The surface this binder covers, on a heme-binding protein from Actinomycetes, is built from helices and the loops beside them. It mixes methionines, valines and aromatic rings with glutamines and charged side chains.

Target sequence: MTLLFSAARTLVDDARERALELGKALSIAVVDYGGFTVLVERMDGARPMTPAIALSKAYSAAVMQRPTEMLENWRQSDPVFFTQVGRMGQHPIVATKGGYTLKRDGAILGGIGISGGSPDEDQQICEAVVAAAGFAVDFPAWAGARREANGHG

Starting sequence of the 70-residue minibinder: GEESPETVKKDMKYLKKLADEFANEKDPEKQDKIADKIVALRDKYQGQPTYKEVMTKIFKYILEFYDKSQ

A model of the two together, with the target as the first chain:
Amino acid sequence: MTLLFSAARTLVDDARERALELGKALSIAVVDYGGFTVLVERMDGARPMTPAIALSKAYSAAVMQRPTEMLENWRQSDPVFFTQVGRMGQHPIVATKGGYTLKRDGAILGGIGISGGSPDEDQQICEAVVAAAGFAVDFPAWAGARREANGHG
Amino acid sequence: GEESPETVKKDMKYLKKLADEFANEKDPEKQDKIADKIVALRDKYQGQPTYKEVMTKIFKYILEFYDKSQ
Repeated sequence: MTLLFSAARTLVDDARERALELGKALSIAVVDYGGFTVLVERMDGARPMTPAIALSKAYSAAVMQRPTEMLENWRQSDPVFFTQVGRMGQHPIVATKGGYTLKRDGAILGGIGISGGSPDEDQQICEAVVAAAGFAVDFPAWAGARREANGHG
Repeated sequence: GEESPETVKKDMKYLKKLADEFANEKDPEKQDKIADKIVALRDKYQGQPTYKEVMTKIFKYILEFYDKSQ
């Protein structure tokens, strides 16, 4: 299943409207399941770096398949491994609030990222728009430690 | 695409092997060298039609090791 542009447009429009209600100027980014950009918007007045930050959050949530806030536990428990995994991405892998995986019917469709508000504001808007659009809101808690090797072969 | 179906199949098997080695390696210096090989495989496909599959599989294999302990 492919994330349609119309779905990305709806998510970004909803996020922009919620930002306006808070009196905030944000950037919002949506990427597909491979982390390729579908849409990036910078609201008038949003700081110049916010589109790049929003894109990194969207990318991270898409390729790591969970909200970016949840990556902090991995980063803390196994920072060398986390850093090396980050080298494999096309955009920075970030562990801050404001990135959410777009998952529906068991399929990862992409990610959304928001930058320009407080961390909590960015996160709350992500959660709200994801829920309103019918995407999954719950993701498994992290153990924080790298798993032991398996005899795969 | 630039690479043949046979080469893509071989490279995806190699990617799985590299991801397993990376996850099992405890020495940071050796981890770094395995990561270099994974990145080189990614870069081999940059600009080709299969690039999206390659990127998806890199993270799929890495996350499989991470998620099994949850």

All structures and binding outcomes here are computer predictions, not measurements. The binder's first helix meets the target around F81, its second lies along target Q84, R87 and M88, and its third runs from target F36 to W142. Each variant is compared with the parent sequence, meaning the best design so far.

N24L replaces a first-helix asparagine that only grazes target A149. Against the parent sequence, its predicted binding is equivalent. The leucine brushes target R146 and A149, and binder R42 loses its hydrogen bond to the backbone of target R87. The position is probably too peripheral to bury a hydrophobic side chain.

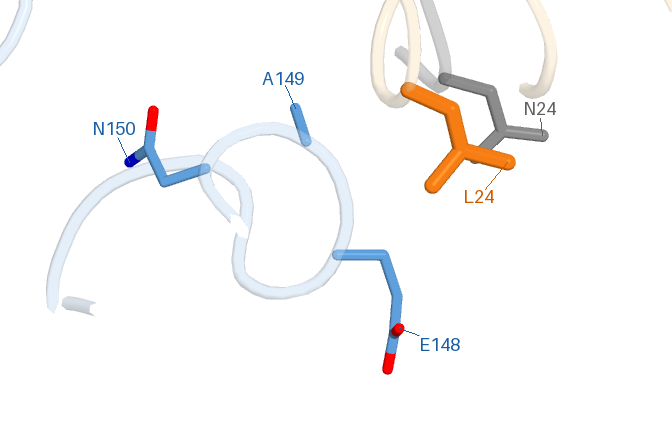
N24L is shown with the old side chain in gray, the new one in orange, and target E148, A149 and N150 in blue. These views use one predicted model apiece and draw its polar contacts as dashes; a bond that most other predictions lack is treated as absent in the text.

Q31A/F65R changes a second-helix glutamine that skims target V80, F81 and R146, and a third-helix phenylalanine that skims target R147. The pair seems to leave modelled affinity intact. A31 is in faint contact with target Q84, while R65 rests against target F81. Neither old residue was closely engaged, so there may have been little to lose.

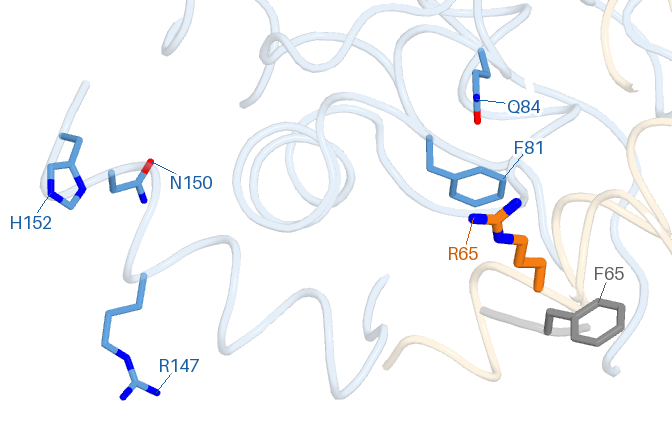
F65R is shown with target F81, Q84 and R147.

I62M/D67Y alters the third helix, where I62 sits against target F81, V85 and M88, and D67 forms a salt bridge with target R66. With both introduced, the forecast for binding is no change. M62 keeps target V85 and M88, Y67 leans on target W142, and binder Y66 gains a hydrogen bond to target S77. The new contacts may simply offset those surrendered.

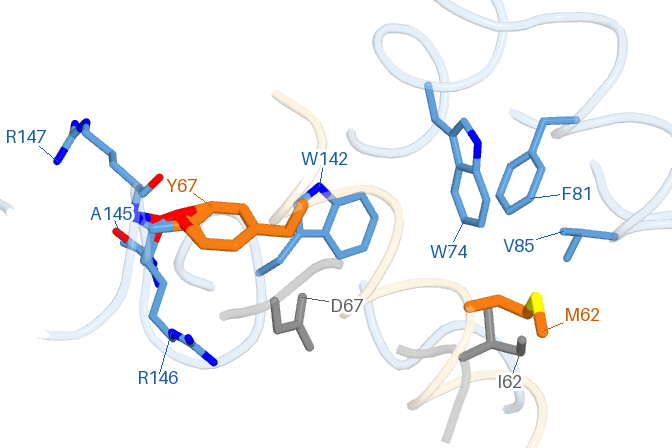
I62M/D67Y is shown with target F81, V85 and W142.

F65V/D67K removes the binder ring near target R147 and reverses the charge that pairs with target R66. Computed affinity is maintained. V65 finds no lasting partner, K67 lies against target W142, and binder A23 meets target F81. Tolerance of a charge reversal suggests that the salt bridge contributes little, as is common where water competes for the charges.

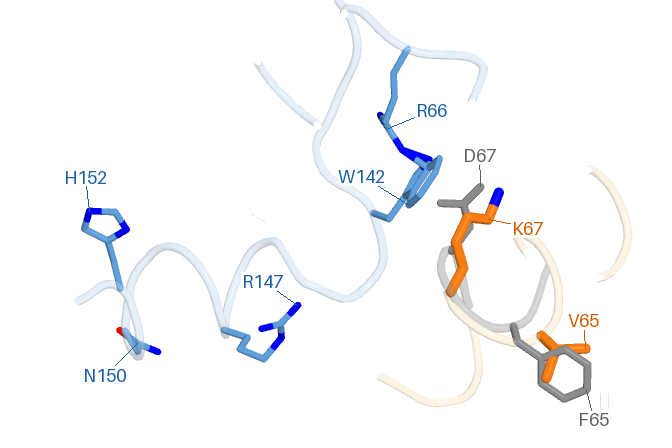
F65V/D67K is shown with target R66, W142 and R147.

Q31R puts a longer, positive side chain in place of the glutamine that skims target V80, F81 and R146. Predicted affinity rises sharply, and this variant becomes the parent sequence. R31 lies against target F81 and Q84 and hydrogen-bonds to the latter, as the backbone of binder P28 now does too. Arginine likely suits this spot because its hydrocarbon stem can cover an aromatic ring while its polar tip reaches an amide.

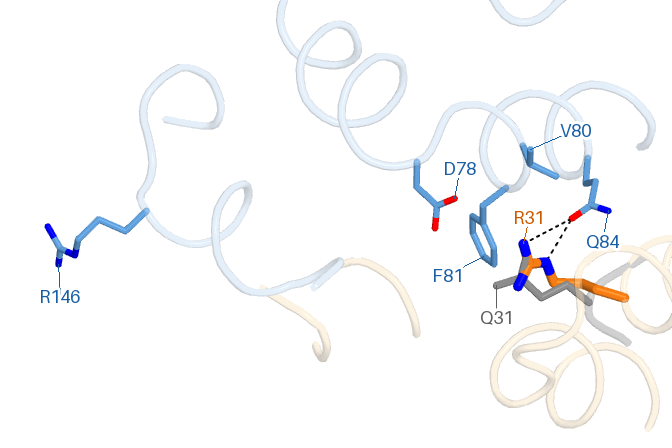
Q31R is shown with target V80, F81 and Q84.

L63P/Y66R replaces two third-helix residues: L63, which contacts target M64 and Q65, and Y66, which contacts target W74 and W142. Introducing them is expected to lower binding greatly. The binder can no longer be placed reliably, so new contacts cannot be described. Proline lacks the backbone hydrogen that a helix needs, and arginine may be a poor substitute for a ring beside the tryptophans. Either could be responsible.

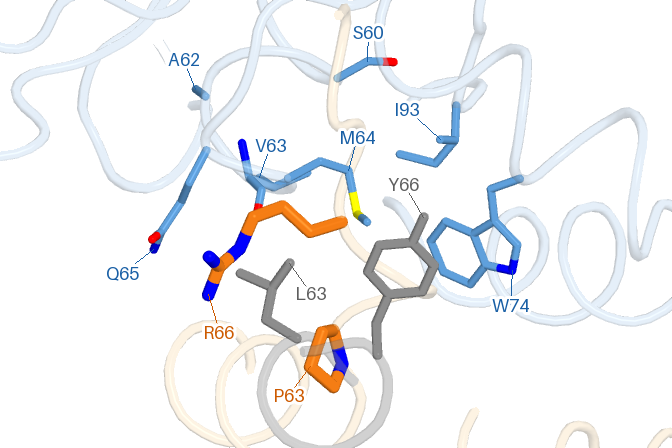
L63P/Y66R is laid onto the earlier design's pose, beside target M64, Q65 and W74.

F22S/A35M shrinks a first-helix ring nestled against target F81, Q84, V85 and M88, and enlarges a second-helix alanine that just reaches target R87 and M88. Its modelled binding is judged far worse than that of the parent sequence. S22 has no stable contact, although M35 settles against target F81 and Q84. Uncovering the hydrophobic patch is a likely cost, but the methionine's effect cannot be separated out.

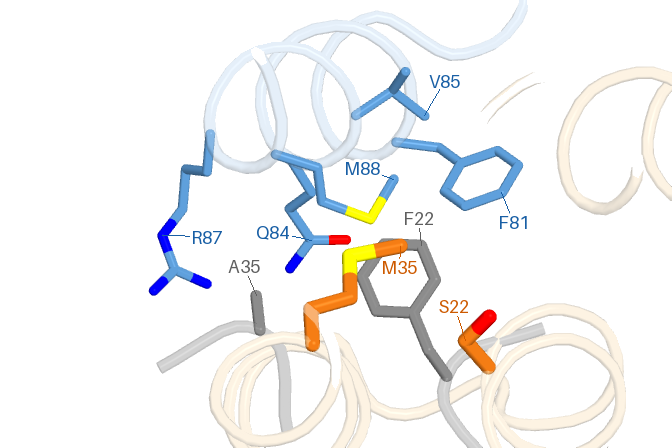
F22S/A35M is shown with target F81, Q84, V85 and M88.

F59Y/L63M adds a hydroxyl to a third-helix ring touching target V63, M64, V85, M88, G89 and I93, and swaps the leucine beside target M64 and Q65. Predicted affinity appears unaffected. The new tyrosine hydrogen-bonds to the backbone of target V85 and G89 but leaves M88 and I93. Binder M63 touches target M64, W74 and W142, while binder R31 stops resting on target Q84. Gains and losses plausibly cancel.

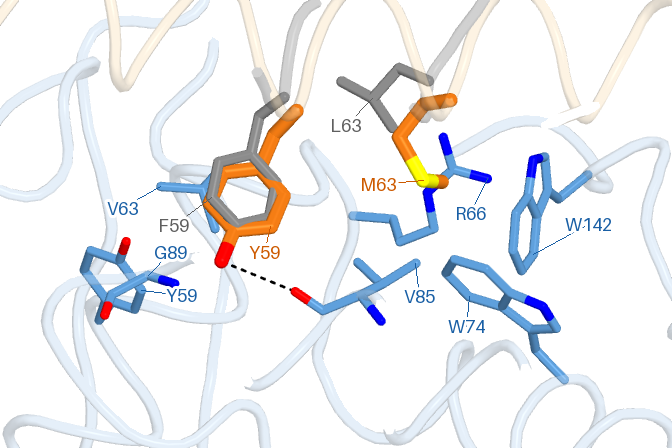
F59Y/L63M is shown with target V63, W74, V85, G89 and W142.

K52R/D67E preserves the charges at opposite ends of the third helix, where K52 lies on target Y33 and F36, and D67 now scarcely reaches target R66. The computed verdict is an improvement, and both mutations enter the parent sequence. R52 keeps the aromatic neighbours and forms a salt bridge with target D32. E67 pairs with target R66 and touches W142 and A143. Longer reach may help the charges meet, though neither mutation can be credited alone.

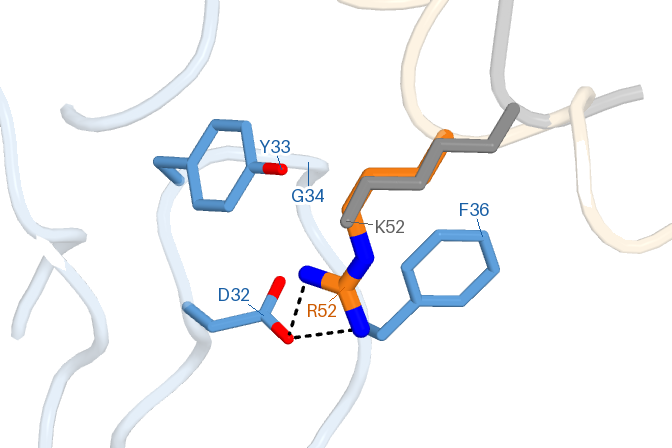
K52R is shown with target D32, Y33 and F36.

F22L substitutes a smaller hydrophobic residue for the ring covering target F81, Q84, V85 and M88. Predicted affinity worsens. Of those partners, leucine retains only F81. Binder P28 and R31 lose contacts with target Q84, and binder F59 leaves target M88, though binder R42, I62 and F65 gain contacts. Hydrophobicity alone seems insufficient here, and the breadth of the ring probably matters.

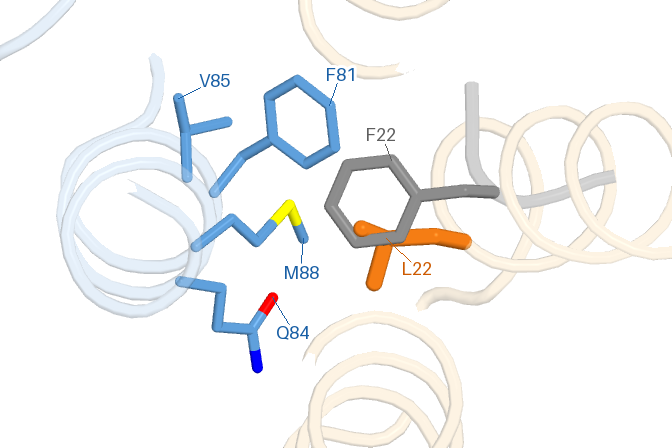
F22L is shown with target F81, Q84, V85 and M88.

R31M/L63F exchanges the arginine on target F81 and Q84, along with the leucine on target M64, Q65 and W74. With these in place, modelled affinity falls. M31 touches target V80 and F81, but the hydrogen bonds from binder positions 28 and 31 to target Q84 disappear. F63 spreads over target M64, Q65, R66 and W142. Methionine's lack of a polar tip may explain the decline, although the bulkier ring could contribute.

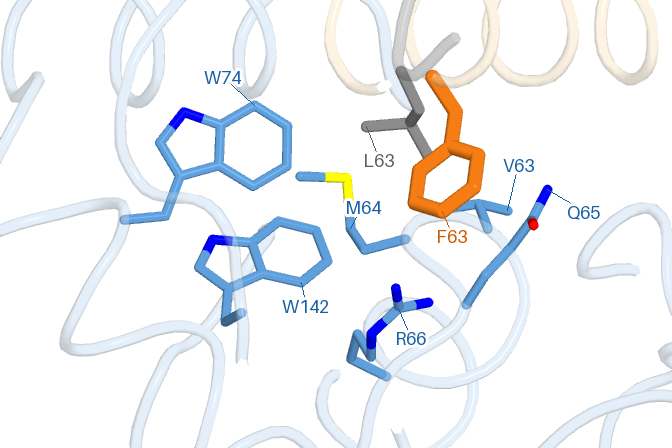
L63F is shown with target M64, Q65, R66 and W142.

R52A trims away the side chain that pairs with target D32 and lies on target Y33 and F36. This is predicted to leave binding intact, and the parent sequence keeps R52. Alanine contacts only target F36. The salt bridge therefore looks dispensable, which cautions against attributing the K52R/D67E gain to it.

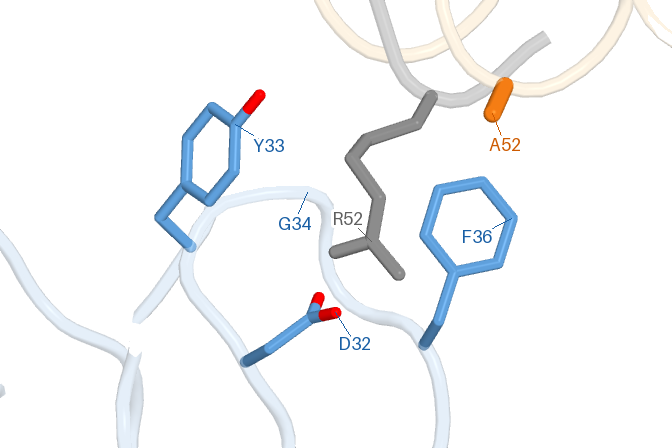
R52A is shown with target D32, Y33 and F36.

R31A cuts back the arginine that covers target F81 and hydrogen-bonds to target Q84. Compared with the parent sequence, its computed binding is worse. A31 merely brushes target Q84 and R147. Binder L63 and Y66 leave target W74 and binder F59 leaves target M88, while the binder backbone gains hydrogen bonds to target R147. This single mutation supports the arginine's importance, perhaps partly in seating the wider interface.

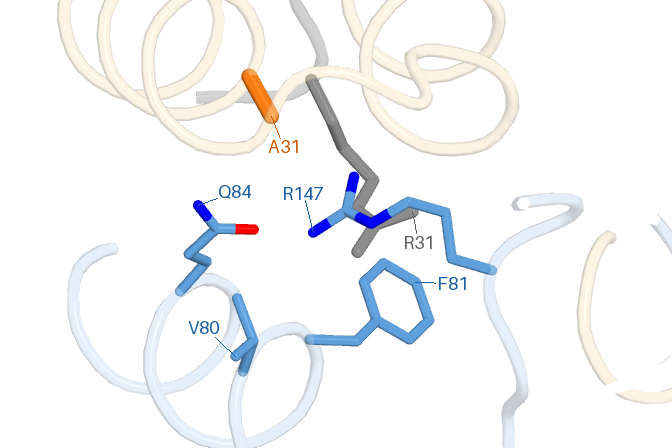
R31A is shown with target F81, Q84 and R147.

D32Q/E67Q neutralizes two binder acids. Binder D32, in the second helix, bonds with target Q84 and R87, while E67 pairs with target R66 and touches W142 and A143. Predicted affinity seems unchanged. Q32 still hydrogen-bonds to target Q84 and Q67 stays against target A143, but their salt bridges vanish, as does that from binder D36 to target R87. These charge pairs apparently add little, so the contacts leave the K52R/D67E gain unexplained.

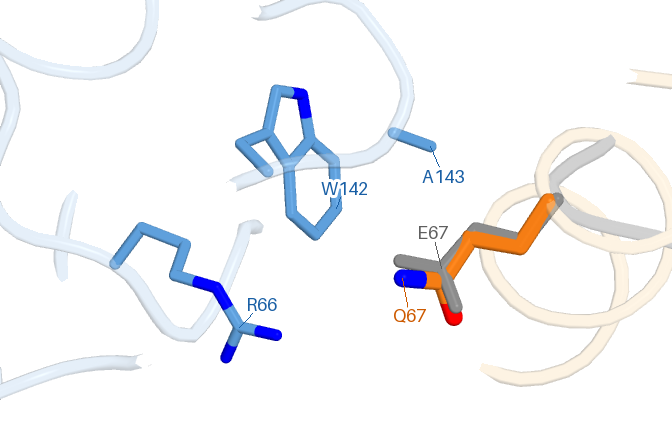
E67Q is shown with target R66, W142 and A143.

A35V/F59N enlarges the alanine at the edge of target R87 and M88, and puts a small amide in place of the ring on target V63, M64, V85, M88 and G89. The prediction is improved binding, and this variant becomes the parent sequence. The binder shifts its position, with V35 fitting against target Q84, R87 and M88. N59 contacts target Y59 and V63, hydrogen-bonding to that tyrosine and to the backbone of target G34. Binder M55 and I62 gain target F36 and V63, respectively. A snugger fit at valine and satisfied polar groups at asparagine may together outweigh the lost ring.

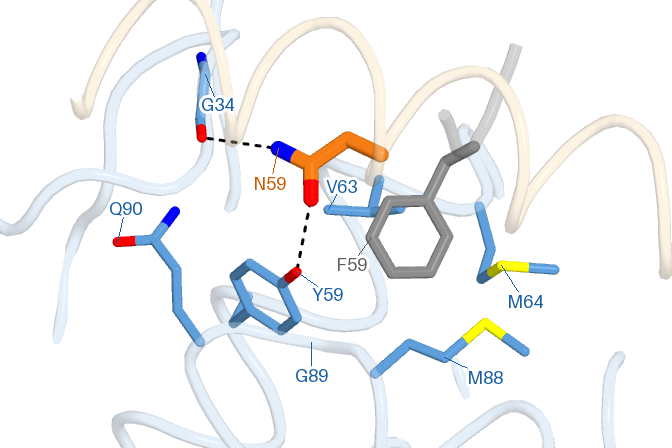
F59N is shown with target G34, Y59 and V63.

R31S/F65M shortens the arginine lying on target F81 and Q84, and replaces a phenylalanine that now sits against target F81, V85 and M88. Computed affinity declines. M65 preserves the ring's partners, whereas S31 hardly reaches target Q84. Loss of the arginine is the likelier cause, given R31A, though F65M is not tested alone.

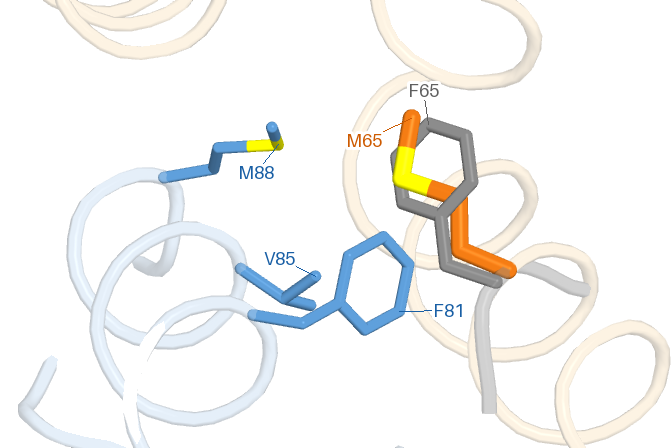
F65M is shown with target F81, V85 and M88.

The best design overall carries Q31R/A35V/K52R/F59N/D67E. It is predicted to bind far better than the starting sequence, and its interface is modelled with confidence.

Final sequence: GEESPETVKKDMKYLKKLADEFANEKDPEKRDKIVDKIVALRDKYQGQPTYREVMTKINKYILEFYEKSQ

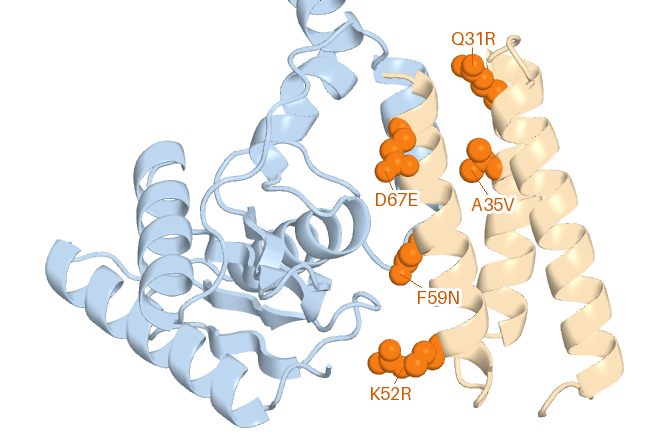
The whole final complex shows the target in pale blue and the binder in pale orange, with side chains that differ from the start as orange spheres.

The predictions favor a binder that covers the target patch formed by F81, Q84, V85 and M88. The clearest preferences are a broad aromatic ring at binder position 22 and arginine, with its long stem and polar tip, at 31. Valine at 35 and asparagine at 59 are favored as a pair, in an arrangement where hydrophobic binder residues at 62 and 65 also reach the patch. Toward target M64 and W74, the results support a helix-compatible hydrophobic residue at binder position 63 and tyrosine at 66, although neither is tested alone.

The salt bridges from binder positions 32, 52 and 67 appear negotiable. What the predictions discourage is shrinking the ring at 22, replacing the arginine at 31 with something short or nonpolar, and putting proline into the third helix while removing its tyrosine at 66.